The binder covers a surface of the HTH-type transcriptional repressor YtrA where helices meet a pair of short strands and the turn between them. Exposed leucines give this surface a hydrophobic middle, with arginines and other polar residues around it. The binder is a helical minibinder of 74 residues. All structures and outcomes here are computed predictions, and none has been confirmed by experiment.

Target sequence: MLFRVDPASPQPLGDQIAASVRRALAEGTVTPGERLPSARSLADSLGVNLHTVLRGYQRLREEGLIELRRGRGAVVVDDPGTRGRAALLLKVRELVERARELGLTEDEVVGLVREGLA

Starting design: SEEEDDELLDAIFRIWFRERRRGRPEEARREVLELLAENPEIIREAIELFAVYRAMEGADEELEELLREAERRA

The starting design uses its first and third helices. Binder Phe13, Leu49, Val52 and Tyr53 gather around target Leu54, while binder Ala55 and Met56 reach toward the strands, near target Leu68 and Gly73. Binder Asp6 and Glu45 form salt bridges with target Arg55, and binder Glu57 pairs with target Arg40. Each trial mutates the best design so far, called the incumbent, and is compared with it.

## Trial 1: E48I

E48I leaves the ranking essentially unchanged, and the starting design remains the incumbent. In binder helix 3, Glu48 hydrogen-bonds to target Gln58 but lies near the like charge of target Glu62. Isoleucine rests against Gln58 instead, and the salt bridge between binder Glu57 and target Arg40 disappears. Relief of repulsion may roughly offset the lost polar contacts.

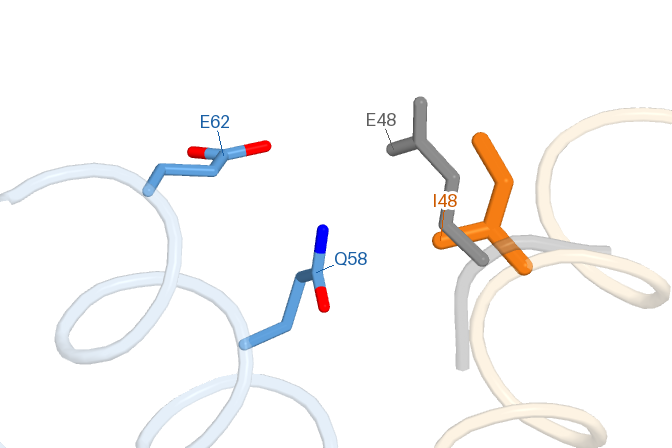
E48I is shown beside target Gln58 and Glu62, with the old side chain in gray, the new one in orange and target residues in blue. The close-ups each come from a single predicted structure, whose polar contacts are dashed; a bond that most other predictions lack is treated as absent in the text.

## Trial 2: A51L

A51L gives neither a predicted gain nor a loss and is not kept. Binder Ala51, in helix 3, only grazes target Leu68, and leucine does no more. The added hydrophobic bulk apparently finds little target surface to bury.

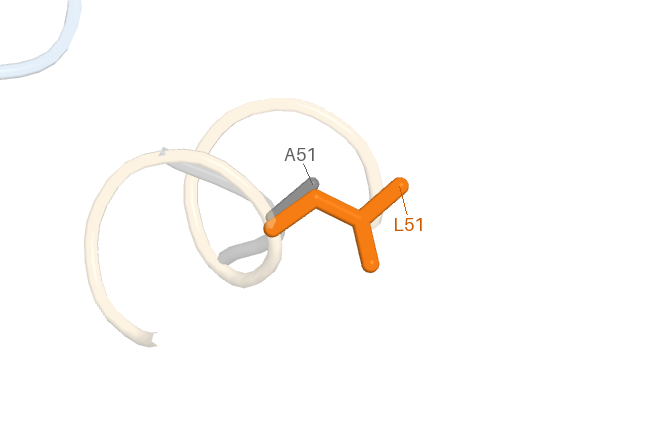
The A51L site is shown, with no target residue near enough to be drawn.

## Trial 3: L49G

L49G ranks worse than the incumbent. Binder Leu49, in helix 3, lies against target Leu54, Arg55 and Gln58, whereas the glycine variant cannot be placed reliably on the target. Removing the side chain probably leaves a gap in the interface, and glycine may also loosen the helix.

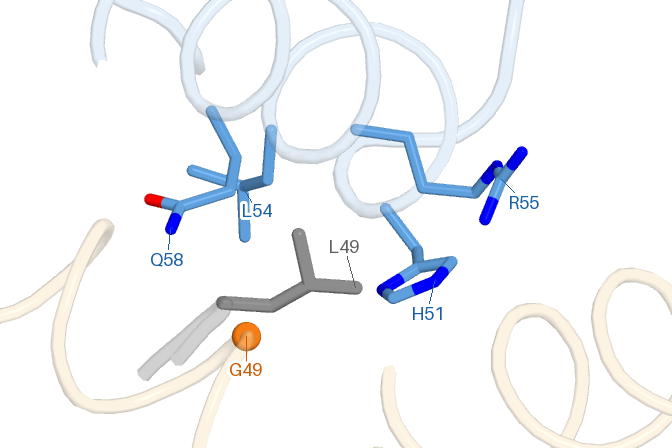
L49G is shown among target His51, Leu54, Arg55 and Gln58.

## Trial 4: D10P and E45T

Together, D10P and E45T are disfavored by the calculation. Asp10, in binder helix 1, hydrogen-bonds to target Asn49 and contacts target His51, while Glu45, in binder helix 3, pairs with target Arg55. The variant has no dependable predicted binding mode. Proline may disturb its helix and threonine cannot supply the salt bridge, but their effects cannot be separated.

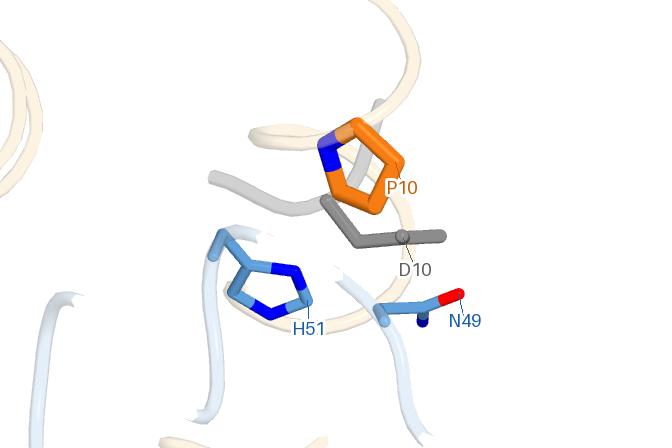
D10P is shown next to target Asn49 and His51.

## Trial 5: Y53L

Y53L brings a large predicted gain and gives a new incumbent. Binder Tyr53, in helix 3, hydrogen-bonds to target Arg40 and presses against target Leu50 and Leu54, whereas leucine merely brushes Leu54. The binder shifts, however. Its Phe17 now meets target Arg40, its Met56 reaches target Leu68, and its Ala55 forms a backbone hydrogen bond with the main chain of target Arg70. In exchange, binder Asp10 loses its hydrogen bond to target Asn49 and its packing with His51, and Met56 leaves target Ser38.

The smaller side chain may let helix 3 settle against the target strands. A residue that makes good contacts of its own can still hold a binder in a less favorable position.

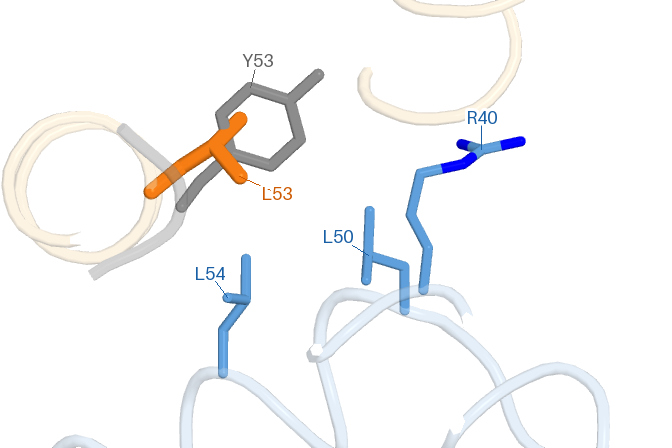
Y53L is shown with target Arg40, Leu50 and Leu54.

## Trial 6: E57D

E57D is predicted to destabilize the complex and is dropped. In the incumbent, Glu57 at the end of binder helix 3 only skims target Arg70 and Gly71, and aspartate makes similarly faint contact with target Arg40. The main-chain hydrogen bond between binder Met56 and target Gly71 is lost. Aspartate is shorter and less suited to helices, so it may unsettle the neighboring backbone.

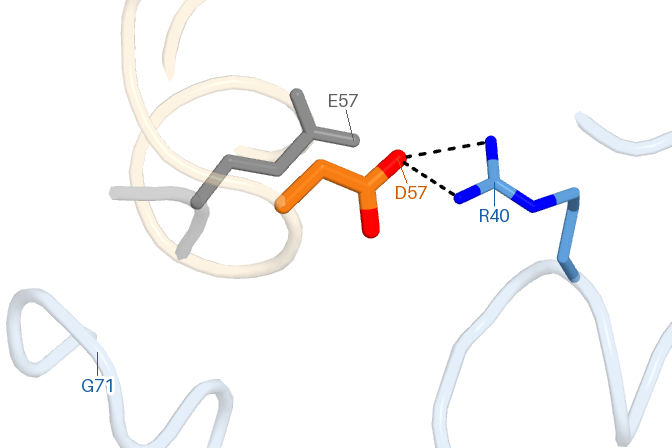
E57D is shown near target Arg40 and Gly71.

## Trial 7: M56A

With M56A, the design is far less likely to bind, by the model. Binder Met56, late in helix 3, nestles among target Tyr57, Leu68, Gly73 and Ala74, and its backbone hydrogen-bonds to those of target Gly71 and Gly73. The alanine variant yields no trustworthy placement. Alanine could in principle make the same backbone bonds, which suggests that the missing side-chain packing is responsible.

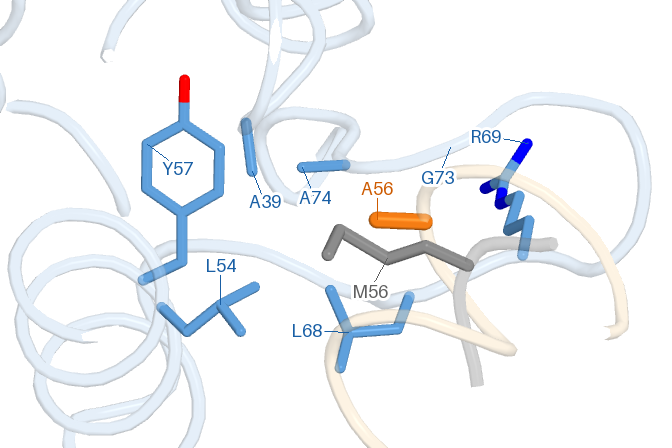
M56A is shown with surrounding target residues, including Tyr57, Leu68, Gly73 and Ala74.

## Trial 8: R54M

R54M ranks better and is carried forward alongside Y53L. Binder Arg54, in helix 3, sits close to target Arg70, while methionine has no persistent contact with the target. Elsewhere, binder Leu53 now packs with target Leu54 and binder Glu57 with target Arg40, although binder Phe17 loses its packing with target Leu50. The benefit plausibly comes from removing a repulsion between positive charges, with small adjustments nearby.

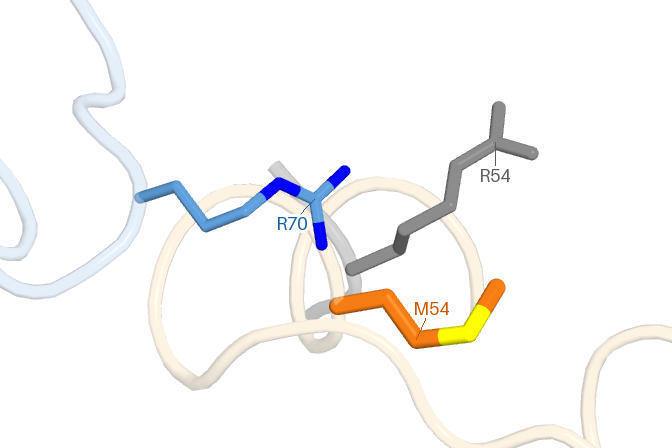
R54M is shown beside target Arg70.

## Trial 9: M56A

M56A, repeated on the new incumbent, ranks far worse. Binder Met56 still occupies the hollow lined by target Tyr57, Leu68, Gly73 and Ala74, and with alanine the binder's position again becomes uncertain. R54M does not appear to compensate for emptying this space.

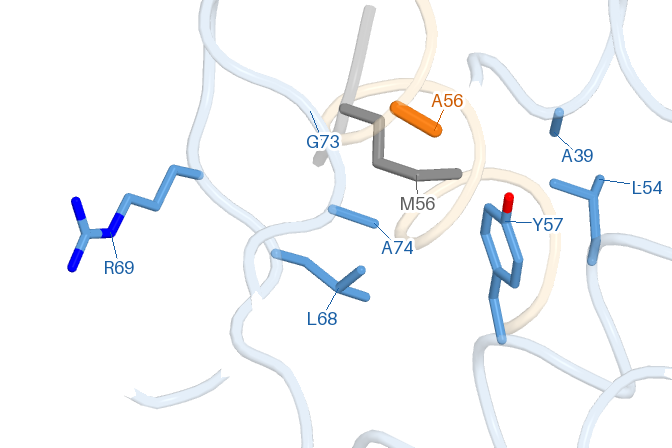
M56A is shown with nearby target residues, including Ala39, Leu54, Tyr57 and Leu68.

## Trial 10: L49Y

L49Y produces a large predicted loss. Binder Leu49 sits against target Leu54 and Arg55, and no reliable arrangement of the complex emerges with tyrosine. The rigid ring and its hydroxyl may be too much for this site. Taken with L49G, the result suggests a need for a medium-sized hydrophobic side chain.

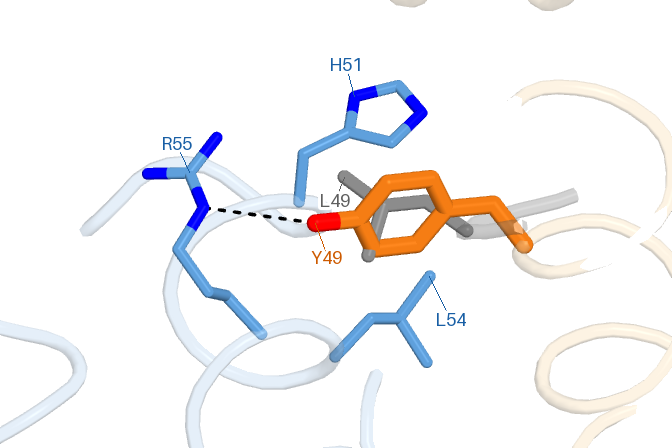
L49Y is shown against target His51, Leu54 and Arg55.

## Trial 11: D10A and E57D

The pair D10A and E57D is strongly disfavored by the calculation. In binder helix 1, Asp10 leans on target Asn49, whereas alanine scarcely reaches that residue or target His51. At binder position 57, aspartate keeps the salt bridge to target Arg40 but loses glutamate's packing against it. Binder Met56 gains contact with target Ser38 and Ala39. E57D alone is unfavorable on an earlier incumbent and may contribute here, but the share of each mutation is unknown.

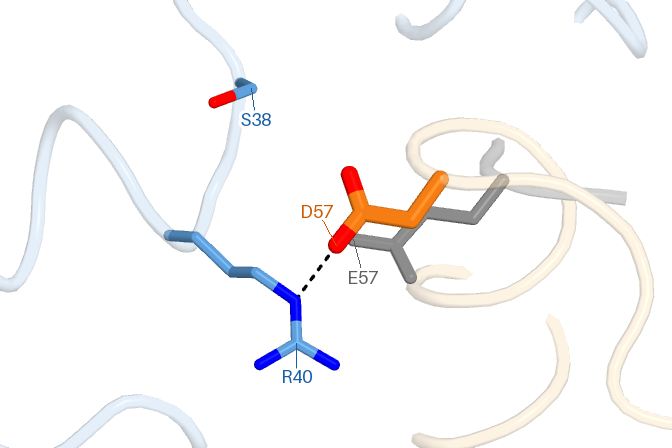
E57D is shown with target Ser38 and Arg40.

## Trial 12: G58D

G58D is predicted to destabilize the complex greatly. Binder Gly58, in the loop after helix 3, lightly touches target Arg70, and aspartate finds no lasting partner despite its opposite charge. Binder Ala55 loses its backbone bond to Arg70, and binder Phe13 and Met56 lose their packing with target Leu50 and Leu68, respectively. New contacts from binder Asp10 to target His51 and from Met56 to target Ala39 do not make up the difference. Glycine may permit a loop shape that aspartate adopts less easily.

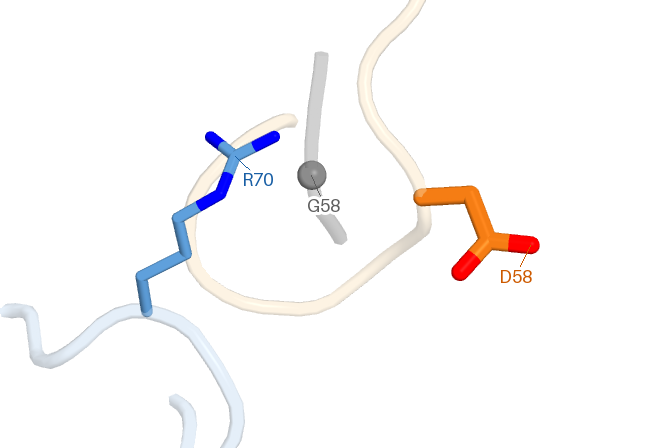
G58D is shown near target Arg70.

## Trial 13: R18E and M54R

Combining R18E with M54R makes binding much less likely, by the model. Neither binder position, 18 in helix 1 or 54 in helix 3, holds a consistent target contact before or after, so the contacts do not explain the result. M54R reverses an earlier favorable mutation, but the charge reversal at position 18 may matter too.

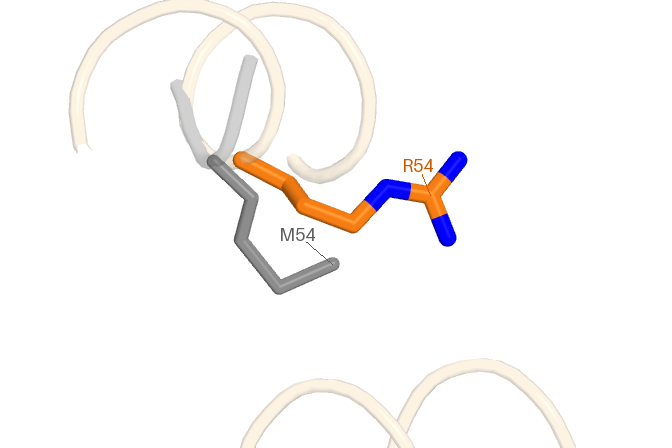
The M54R site is shown, with no target residue close enough to appear.

## Trial 14: V52M and M56E

V52M and M56E together are favored by the calculation, and both enter the incumbent. In binder helix 3, Met52 keeps valine's contacts with target Leu54, Gln58 and Leu68 and extends to target Tyr57, previously contacted by binder Met56. Glu56 lies instead against target Ser38 and hydrogen-bonds to the backbone of target Ala39.

Binder helix 1 also gains contacts: Glu2 forms a salt bridge with target Arg55, Leu9 packs against the same arginine, and Asp6 makes a backbone hydrogen bond with target His51. Binder Asp10 and Leu53 lose their packing with target Asn49 and Leu54, respectively, and the backbone bond from binder Ala55 to target Arg70 disappears. Met52 may take over part of the hydrophobic role of Met56, freeing that position for a polar interaction, although neither mutation is tested alone.

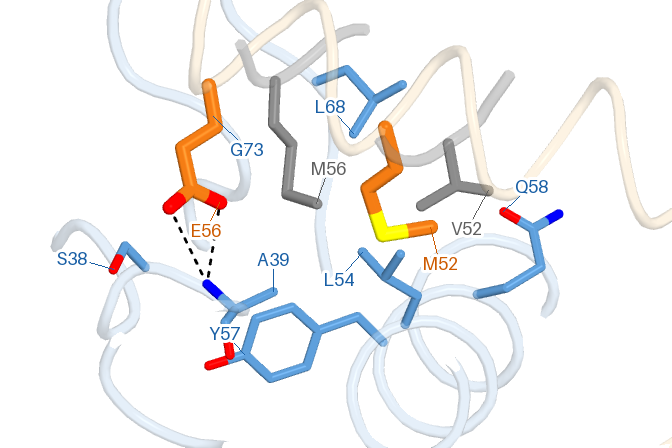
V52M and M56E are shown with target residues including Ser38, Ala39, Leu54, Tyr57 and Leu68.

## Trial 15: A55E and E56P

A55E with E56P ranks far worse. Near the end of binder helix 3, Ala55 makes main-chain hydrogen bonds with target Gly71 and Gly73, while Glu56 engages target Ser38 and Ala39. The variant cannot be positioned with confidence. Glutamate may crowd the close backbone approach, and proline removes the carboxylate and may distort the helix. Either could account for the loss.

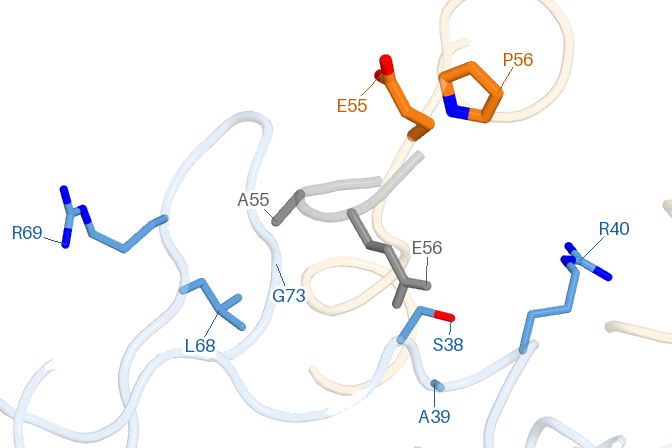
A55E and E56P are laid onto the incumbent's pose, near target residues including Ser38, Ala39, Leu68 and Gly73.

## Trial 16: F17L

F17L gives a predicted loss, leaving the incumbent in place. In binder helix 1, phenylalanine and leucine alike make only glancing contact with target Arg40 and Leu50. Binder Glu56 gains packing with target Gly73, while the salt bridge from binder Glu2 to target Arg55 is lost. The local contacts offer no clear explanation.

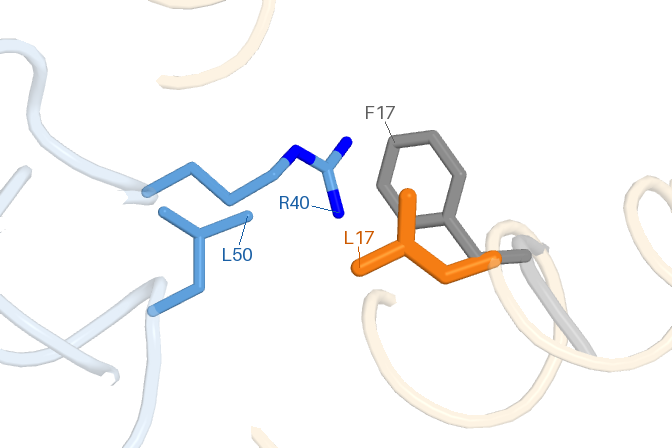
F17L is shown beside target Arg40 and Leu50.

## The resulting design

The best design overall comes from trial 14. It carries V52M, Y53L, R54M and M56E, ranks far better than the starting design and has a confidently predicted interface.

Final design: SEEEDDELLDAIFRIWFRERRRGRPEEARREVLELLAENPEIIREAIELFAMLMAEEGADEELEELLREAERRA

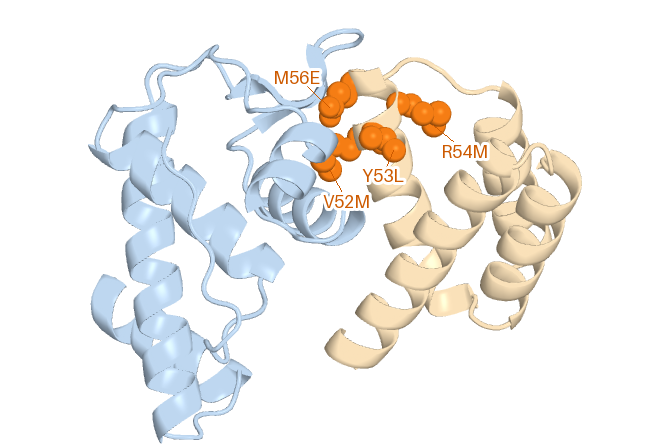
The whole final complex is shown with the target in pale blue, the binder in pale orange and the side chains that differ from the start as orange spheres.

## What the predictions favor

The predictions favor a hydrophobic cluster over target Leu54, supplied by binder Phe13, Leu49 and Met52. Leucine is preferred to both glycine and tyrosine at binder position 49, and to tyrosine at 53. A long, flexible hydrophobic side chain reaching target Tyr57 and Leu68 also appears important, whether from binder Met56 or from Met52 accompanied by Glu56.

Around this center, the preferred design meets target Arg55 with binder Glu2, Asp6 and Glu45, and target Arg40 with binder Glu57, where glutamate fares better than aspartate. It keeps binder Phe17, an uncharged residue at position 54, and the small Ala55 and Gly58 near the target's turn.

The calculations argue against arginine at binder position 54, alanine at 56 beside Val52, and aspartate at 58. Helical prolines also look best avoided, though they are tested only in paired mutations. Extra hydrophobicity at binder positions 48 and 51 brings no predicted benefit.